# Reading swaps in a minibinder for methionine sulfoxide reductase

The target is peptide methionine sulfoxide reductase from Jannaschia.

Target sequence: MTDAETVSAALHDLPLGTFRTEVAGVDWIVTRTLFSRGASEKLVARALDGSDYISFNLYRLDRGPLLKPCEMPRAKVVAFMADLVQRR

Starting minibinder sequence: MRLRELYEEEKSEGKIKPENESVLEDFVEISEEDLIKLSEEQWKELLEVIKINDSEIIHSFIIKVLNQ

However plausible they look, all structures and binding effects here are computed predictions, not measurements.

## 1. M1P+E21W

How does M1P+E21W affect recognition of the target, compared with the starting design?

Recognition is predicted to suffer. Neither the binder's M1, in a loop, nor its E21, in helix 2, has a steady target contact, so lost contacts do not explain why the candidate cannot be placed reliably. The starting design remains the template, the best design so far, on which each candidate is built.

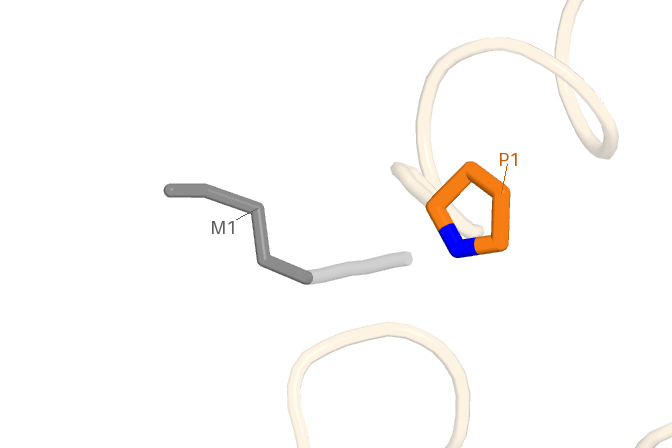
M1P has no target residue near enough to draw; close-ups show old side chains in gray, new ones in orange and target residues in blue. Only one of the repeated predictions is pictured each time, with dashes for its possible hydrogen bonds; only those that persist from model to model count as bonds in the text.

## 2. E25S+I63R

Imagine a candidate that differs from the template only by E25S+I63R. How would its affinity compare?

Predicted affinity is much lower. In the template, E25 in helix 2 hydrogen-bonds to target Y53 and S55, while I63 in helix 4 rests against target A39, S40 and Y59. The candidate has no dependable binding mode. Serine may be too short, or arginine too long and charged, but the pair cannot separate these explanations.

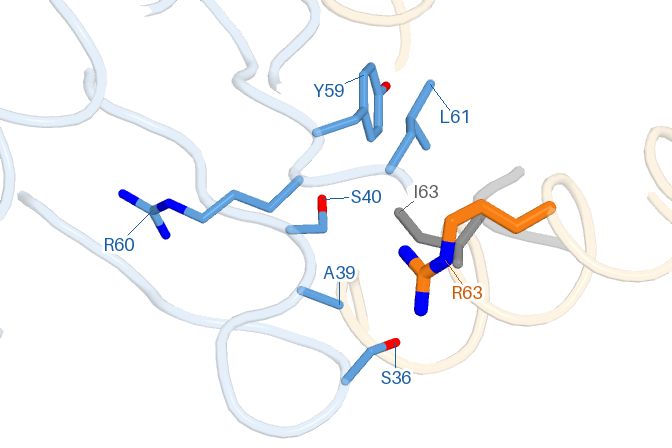
I63R is shown with target S36, A39, S40, Y59, R60 and L61.

## 3. H59K

Is H59K an improvement over the template for binding the target?

No, it is predicted to be a large step backward. H59, in binder helix 4, lies against target F35 and hydrogen-bonds to target S40. With lysine, no convincing complex emerges. A flexible, charged chain probably cannot replace a compact ring that offers both a flat face and a hydrogen bond.

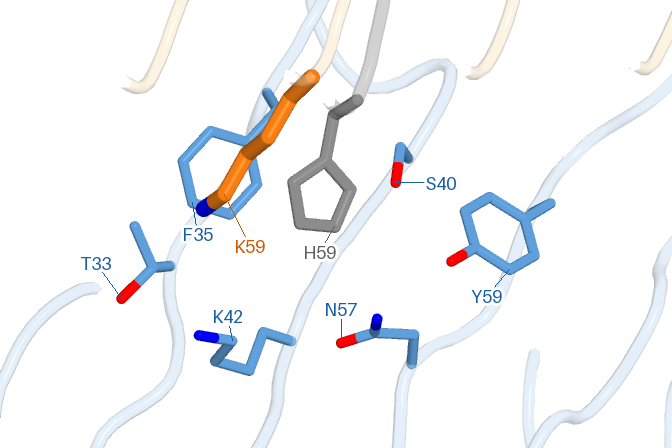
H59K is shown among target residues including F35, S40, K42 and Y59.

## 4. D26G+S55F

What does D26G+S55F do to recognition of the target?

Predicted recognition looks essentially the same. In binder helix 2, D26 gives up a salt bridge to target K42, and glycine only grazes target K68. In helix 4, phenylalanine meets target F35, as serine did.

The binder also shifts: its S22 gains a hydrogen bond to target K42, its I30 settles against target L66 and K68, and its E29 leaves K68. Gains may offset losses, and the template is unchanged.

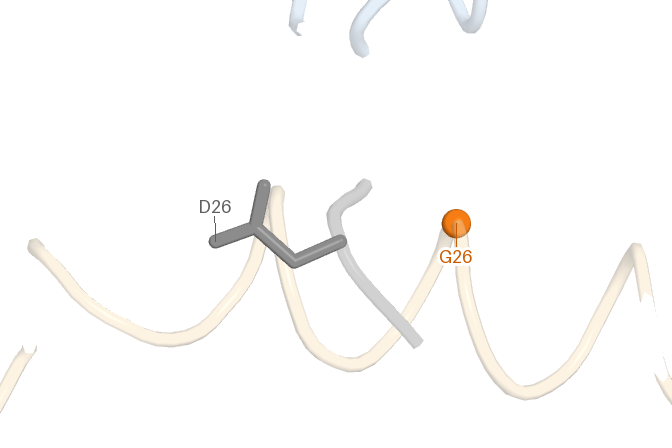
D26G is shown with no target residue close enough to draw.

## 5. I63R

Suppose I63R is the only difference from the template. How would affinity compare?

It is expected to be far lower. The binder's I63 fits against target A39, S40 and Y59, whereas the arginine candidate finds no clear placement. This swap is therefore damaging even without E25S, perhaps because the uncharged patch accommodates a long, charged side chain poorly.

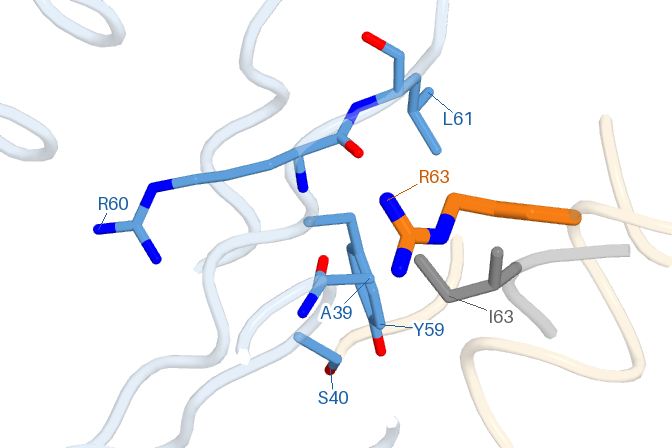
I63R is shown beside target A39, S40, Y59, R60 and L61.

## 6. E56W

Does E56W improve on the template's binding?

No, the prediction is a step backward. E56, in binder helix 4, leans on target F35 and hydrogen-bonds to the backbone of target S36. Tryptophan leaves the binding arrangement uncertain. Its bulky ring lacks glutamate's hydrogen-bond-accepting oxygens, which may matter more than any aromatic pairing with F35.

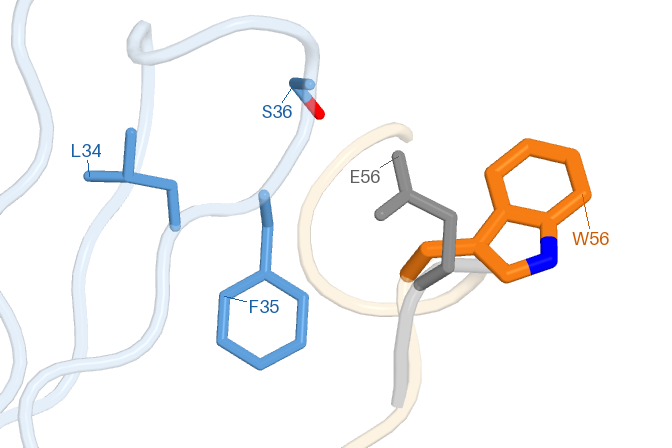
E56W is shown with target L34, F35 and S36.

## 7. E29M+I63T

How well does the binder recognise the target with E29M+I63T?

Predicted recognition improves greatly. In helix 2, E29 touched target K68, while methionine has no steady partner. In helix 4, the packing of I63 gives way to a threonine that only brushes target A39, S40, Y59 and L61.

The binder repositions. Its I62 and L66 leave target Y59, its V23 moves against that ring, and its S22 hydrogen-bonds to target K42 and N57. The benefit seems to come from this new seating, though the pair alone cannot say which swap causes it. This candidate becomes the template.

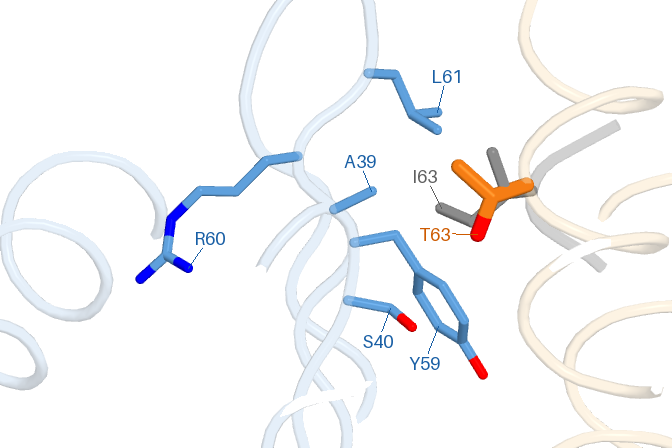
I63T is shown with target A39, S40, Y59, R60 and L61.

## 8. V23M+E56N

Picture the new template altered only by V23M+E56N. Where would its affinity stand?

Computed affinity is much lower. Methionine loses the contact that binder V23 made with target Y59, while asparagine keeps those of E56 with target F35 and the S36 backbone.

As the binder shifts, its S22 loses hydrogen bonds to target K42 and N57, and its D26 trades a hydrogen bond with target Y59 for a salt bridge with K42. New packing of binder E25 on target C70 and binder M29 on target F56 apparently cannot compensate. The contacts point toward V23M, without isolating it.

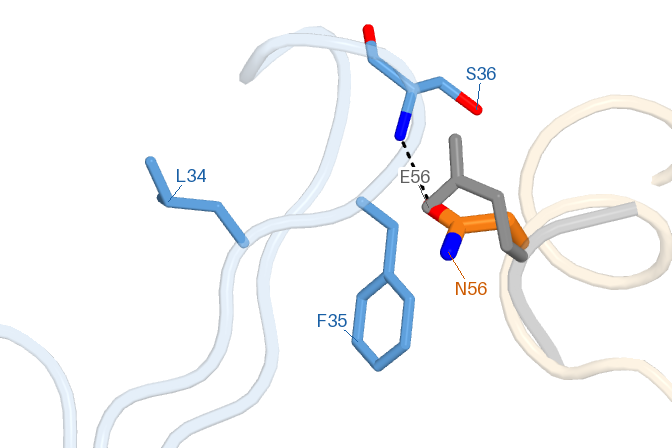
E56N is shown beside target L34, F35 and S36.

## 9. T63I

Is the T63I candidate a better binder than the template?

No, it is a large predicted step backward. Isoleucine restores close packing with target A39, S40 and Y59, but the binder moves. Starting contacts return, including binder R4's salt bridge to target E71, while binder S22 loses its hydrogen bonds and V23 leaves target Y59.

This isolates position 63. The smaller, more polar threonine appears to permit a better overall fit despite touching the target less.

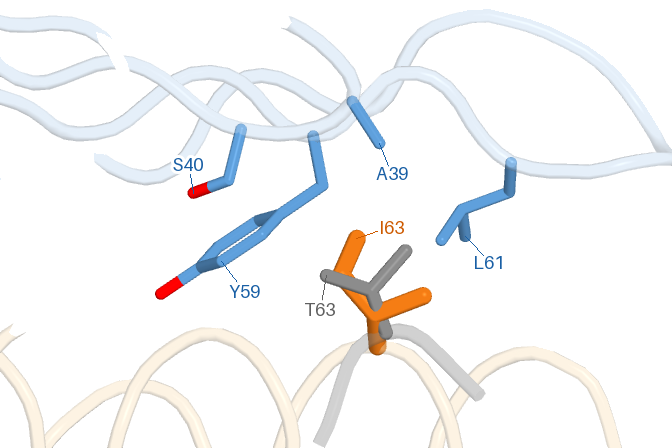
T63I is shown with target A39, S40, Y59 and L61.

## 10. S55W+H59S

What is the effect of S55W+H59S on recognition?

Recognition is predicted to suffer badly. Both helix 4 residues lie against target F35 in the template, and H59 also hydrogen-bonds to target S40. The candidate has no well-defined position on the target. Added bulk at 55, loss of the ring at 59, or both could be responsible.

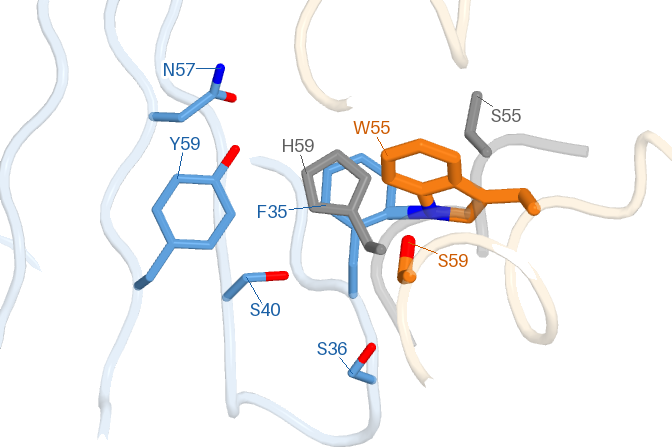
S55W+H59S is shown with target F35, S36, S40, N57 and Y59.

## 11. M29E

Consider a binder that departs from the template only by M29E. How would its affinity compare?

Predicted affinity is higher. M29, in helix 2, has no lasting target contact, whereas glutamate forms a salt bridge with target K68. Pairing opposite charges is the likely gain, and the earlier E29M evidently did not help the threonine design. This candidate becomes the template, keeping T63 and restoring E29.

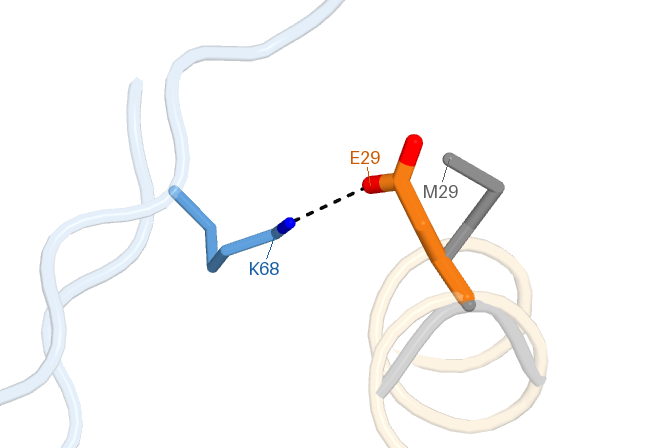
M29E is shown beside target K68.

## 12. M1P

Is M1P alone an improvement over the template?

No, predicted binding is on par. Neither methionine nor proline at the binder's first position engages the target steadily, and the swap is not kept. This casts suspicion on E21W in the first candidate, although the template was different then.

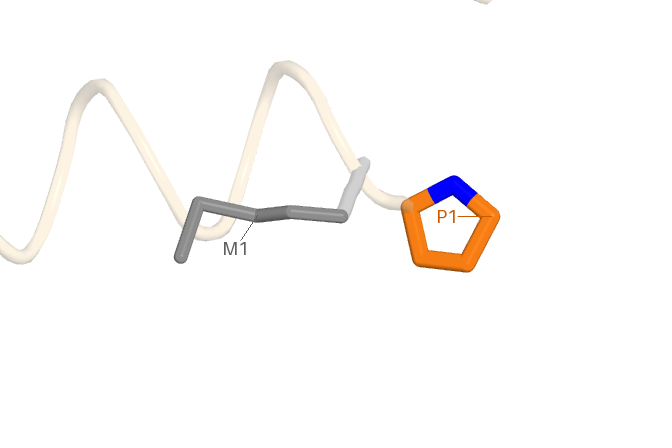
M1P is shown with no target residue within drawing distance.

## 13. H59L+N67L

How does recognition respond to H59L+N67L?

Modelled recognition suffers severely. In binder helix 4, H59 contacts target F35 and hydrogen-bonds to S40, while N67 nestles against target L61 and D62 and hydrogen-bonds to the D62 backbone. No trustworthy arrangement is found for the candidate. Leucine side chains cannot hydrogen-bond, a plausible cost at either site.

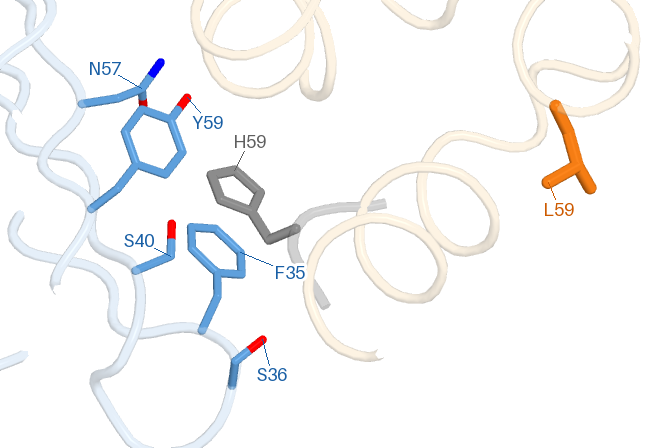
H59L is shown with target F35, S36, S40, N57 and Y59.

## 14. E8L

Imagine the template with just E8L changed. What happens to affinity?

Expected affinity is roughly unchanged. Position 8, in binder helix 1, makes no steady target contact as glutamate or leucine. Binder E25 comes near the similarly charged target E71, with no evident net penalty. The template stays as it is.

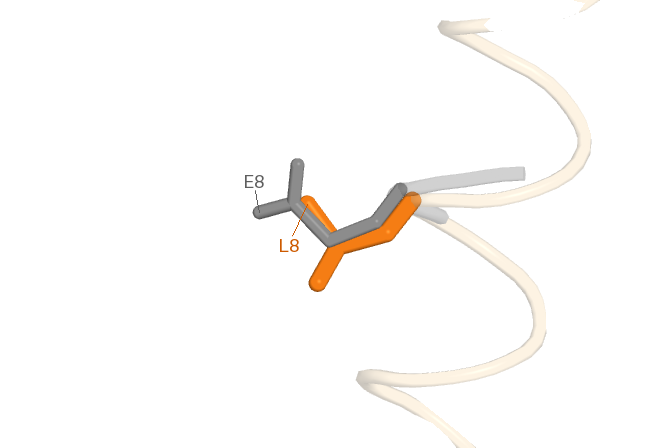
E8L is shown with no target residue near enough to include.

## 15. S22I+T63Q

Does S22I+T63Q make a better binder than the template?

No, it is predicted to be a major setback. Binder S22 hydrogen-bonds to target K42 and N57 and sits against C70, while binder T63 skims the patch around target A39 and Y59. The candidate's placement is unresolved. Isoleucine removes the hydroxyl at 22 and glutamine adds length at 63, so either could upset the fit.

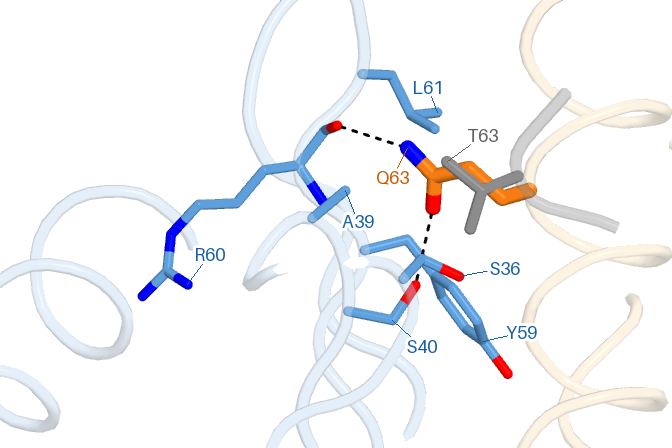
T63Q is shown with target S36, A39, S40, Y59, R60 and L61.

## 16. V23Q+H59T

What does V23Q+H59T mean for recognition of the target?

Predicted recognition falls sharply. The template sets V23 against target Y59, and H59 against target F35 and S40, but the candidate settles into no reliable complex. Glutamine may be too long and polar for valine's place, and threonine too short for histidine's. Their separate effects are unknown.

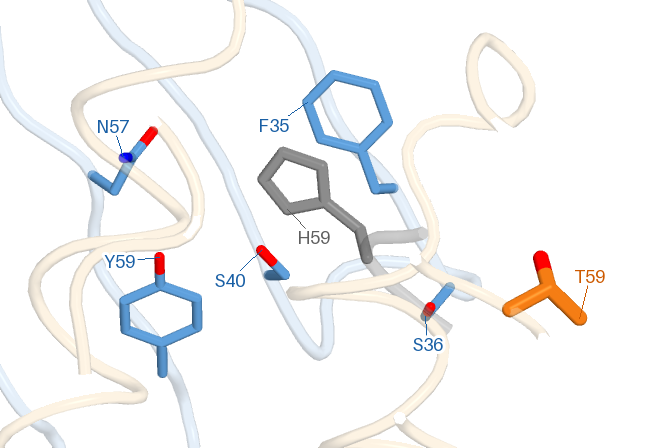
H59T is shown among target F35, S36, S40, N57 and Y59.

## 17. S55L

If a candidate differs only by S55L, how does its affinity compare with the template's?

It is computed to be far lower. Binder S55 lies against target F35, and with leucine the binder cannot be positioned with confidence. Crowding is possible, but size alone is an incomplete explanation: phenylalanine was tolerated here alongside D26G, on the starting template and with a shifted binder.

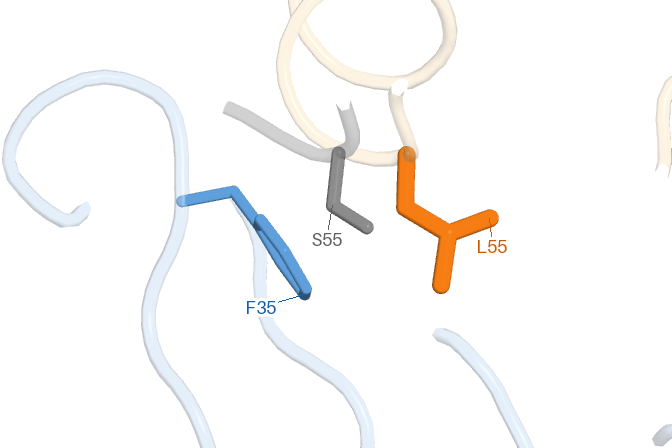
S55L is shown beside target F35.

## 18. D26E+E56R

Is D26E+E56R an advance on the template for binding?

No, the prediction is a large step backward. Binder D26 hydrogen-bonds to target N57 and Y59 and rests against Y59 and K68, while binder E56 engages target F35 and the S36 backbone. The candidate yields no credible binding geometry. Extra length at 26 could misalign hydrogen bonds, and arginine at 56 reverses the charge and removes an acceptor. Neither swap is tested alone.

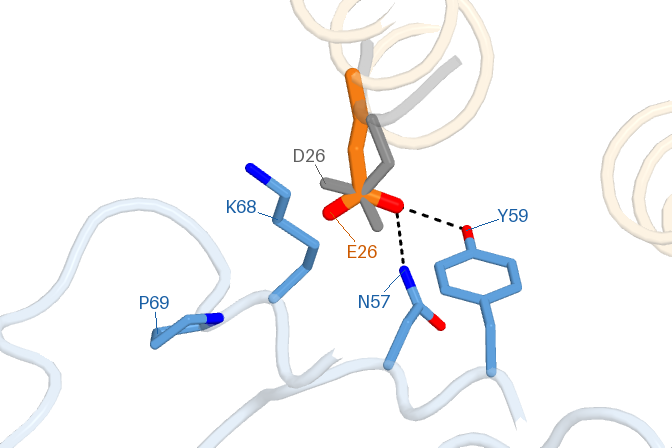
D26E is shown with target N57, Y59, K68 and P69.

## The best design and what the target favors

Candidate 11 is the best overall. Because E29M was reversed, it differs from the start only by I63T, yet it is predicted to bind far better, with a confidently modelled interface.

Final sequence: MRLRELYEEEKSEGKIKPENESVLEDFVEISEEDLIKLSEEQWKELLEVIKINDSEIIHSFITKVLNQ

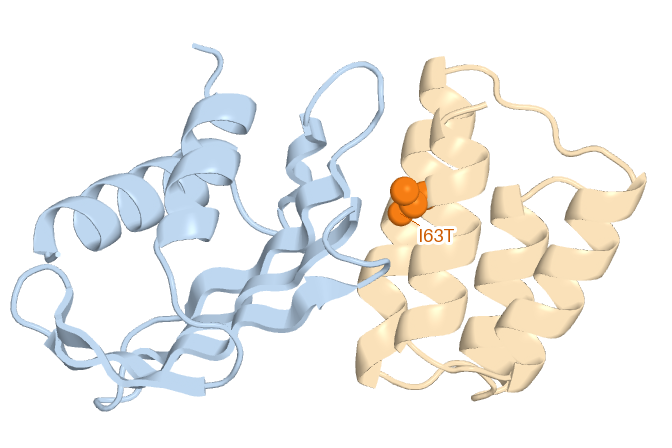
The final complex shows the target in pale blue, the binder in pale orange and the I63T side chain as orange spheres.

The predictions favor an interface carried by binder helices 2 and 4. Helix 2 does best with a small hydrogen-bonding S22 for target K42 and N57, a compact nonpolar V23 for target Y59, and a short acidic D26 for target N57 and Y59, though these positions were changed only in pairs. Acidic E29, facing target K68, is supported by a single swap. Binder I30 covers target L66 and K68, and binder D34 pairs with target R63, but neither was varied.

On helix 4, the predictions favor small S55, hydrogen-bond-accepting E56 and the H59 ring around target F35, with E56 and S60 bonding to target S36 and H59 to target S40. Nonpolar L66 and polar N67 of the binder meet the target loop from L61 to R63. At binder position 63, threonine is preferred over isoleucine, apparently because it lets helix 2 seat better.

The predictions argue against arginine at 63, lysine at 59, tryptophan at 56 and leucine at 55, and show no gain from the swaps tried at 1 and 8. They favor well-placed polar contacts over added bulk, even where that leaves one side chain only lightly touching the target.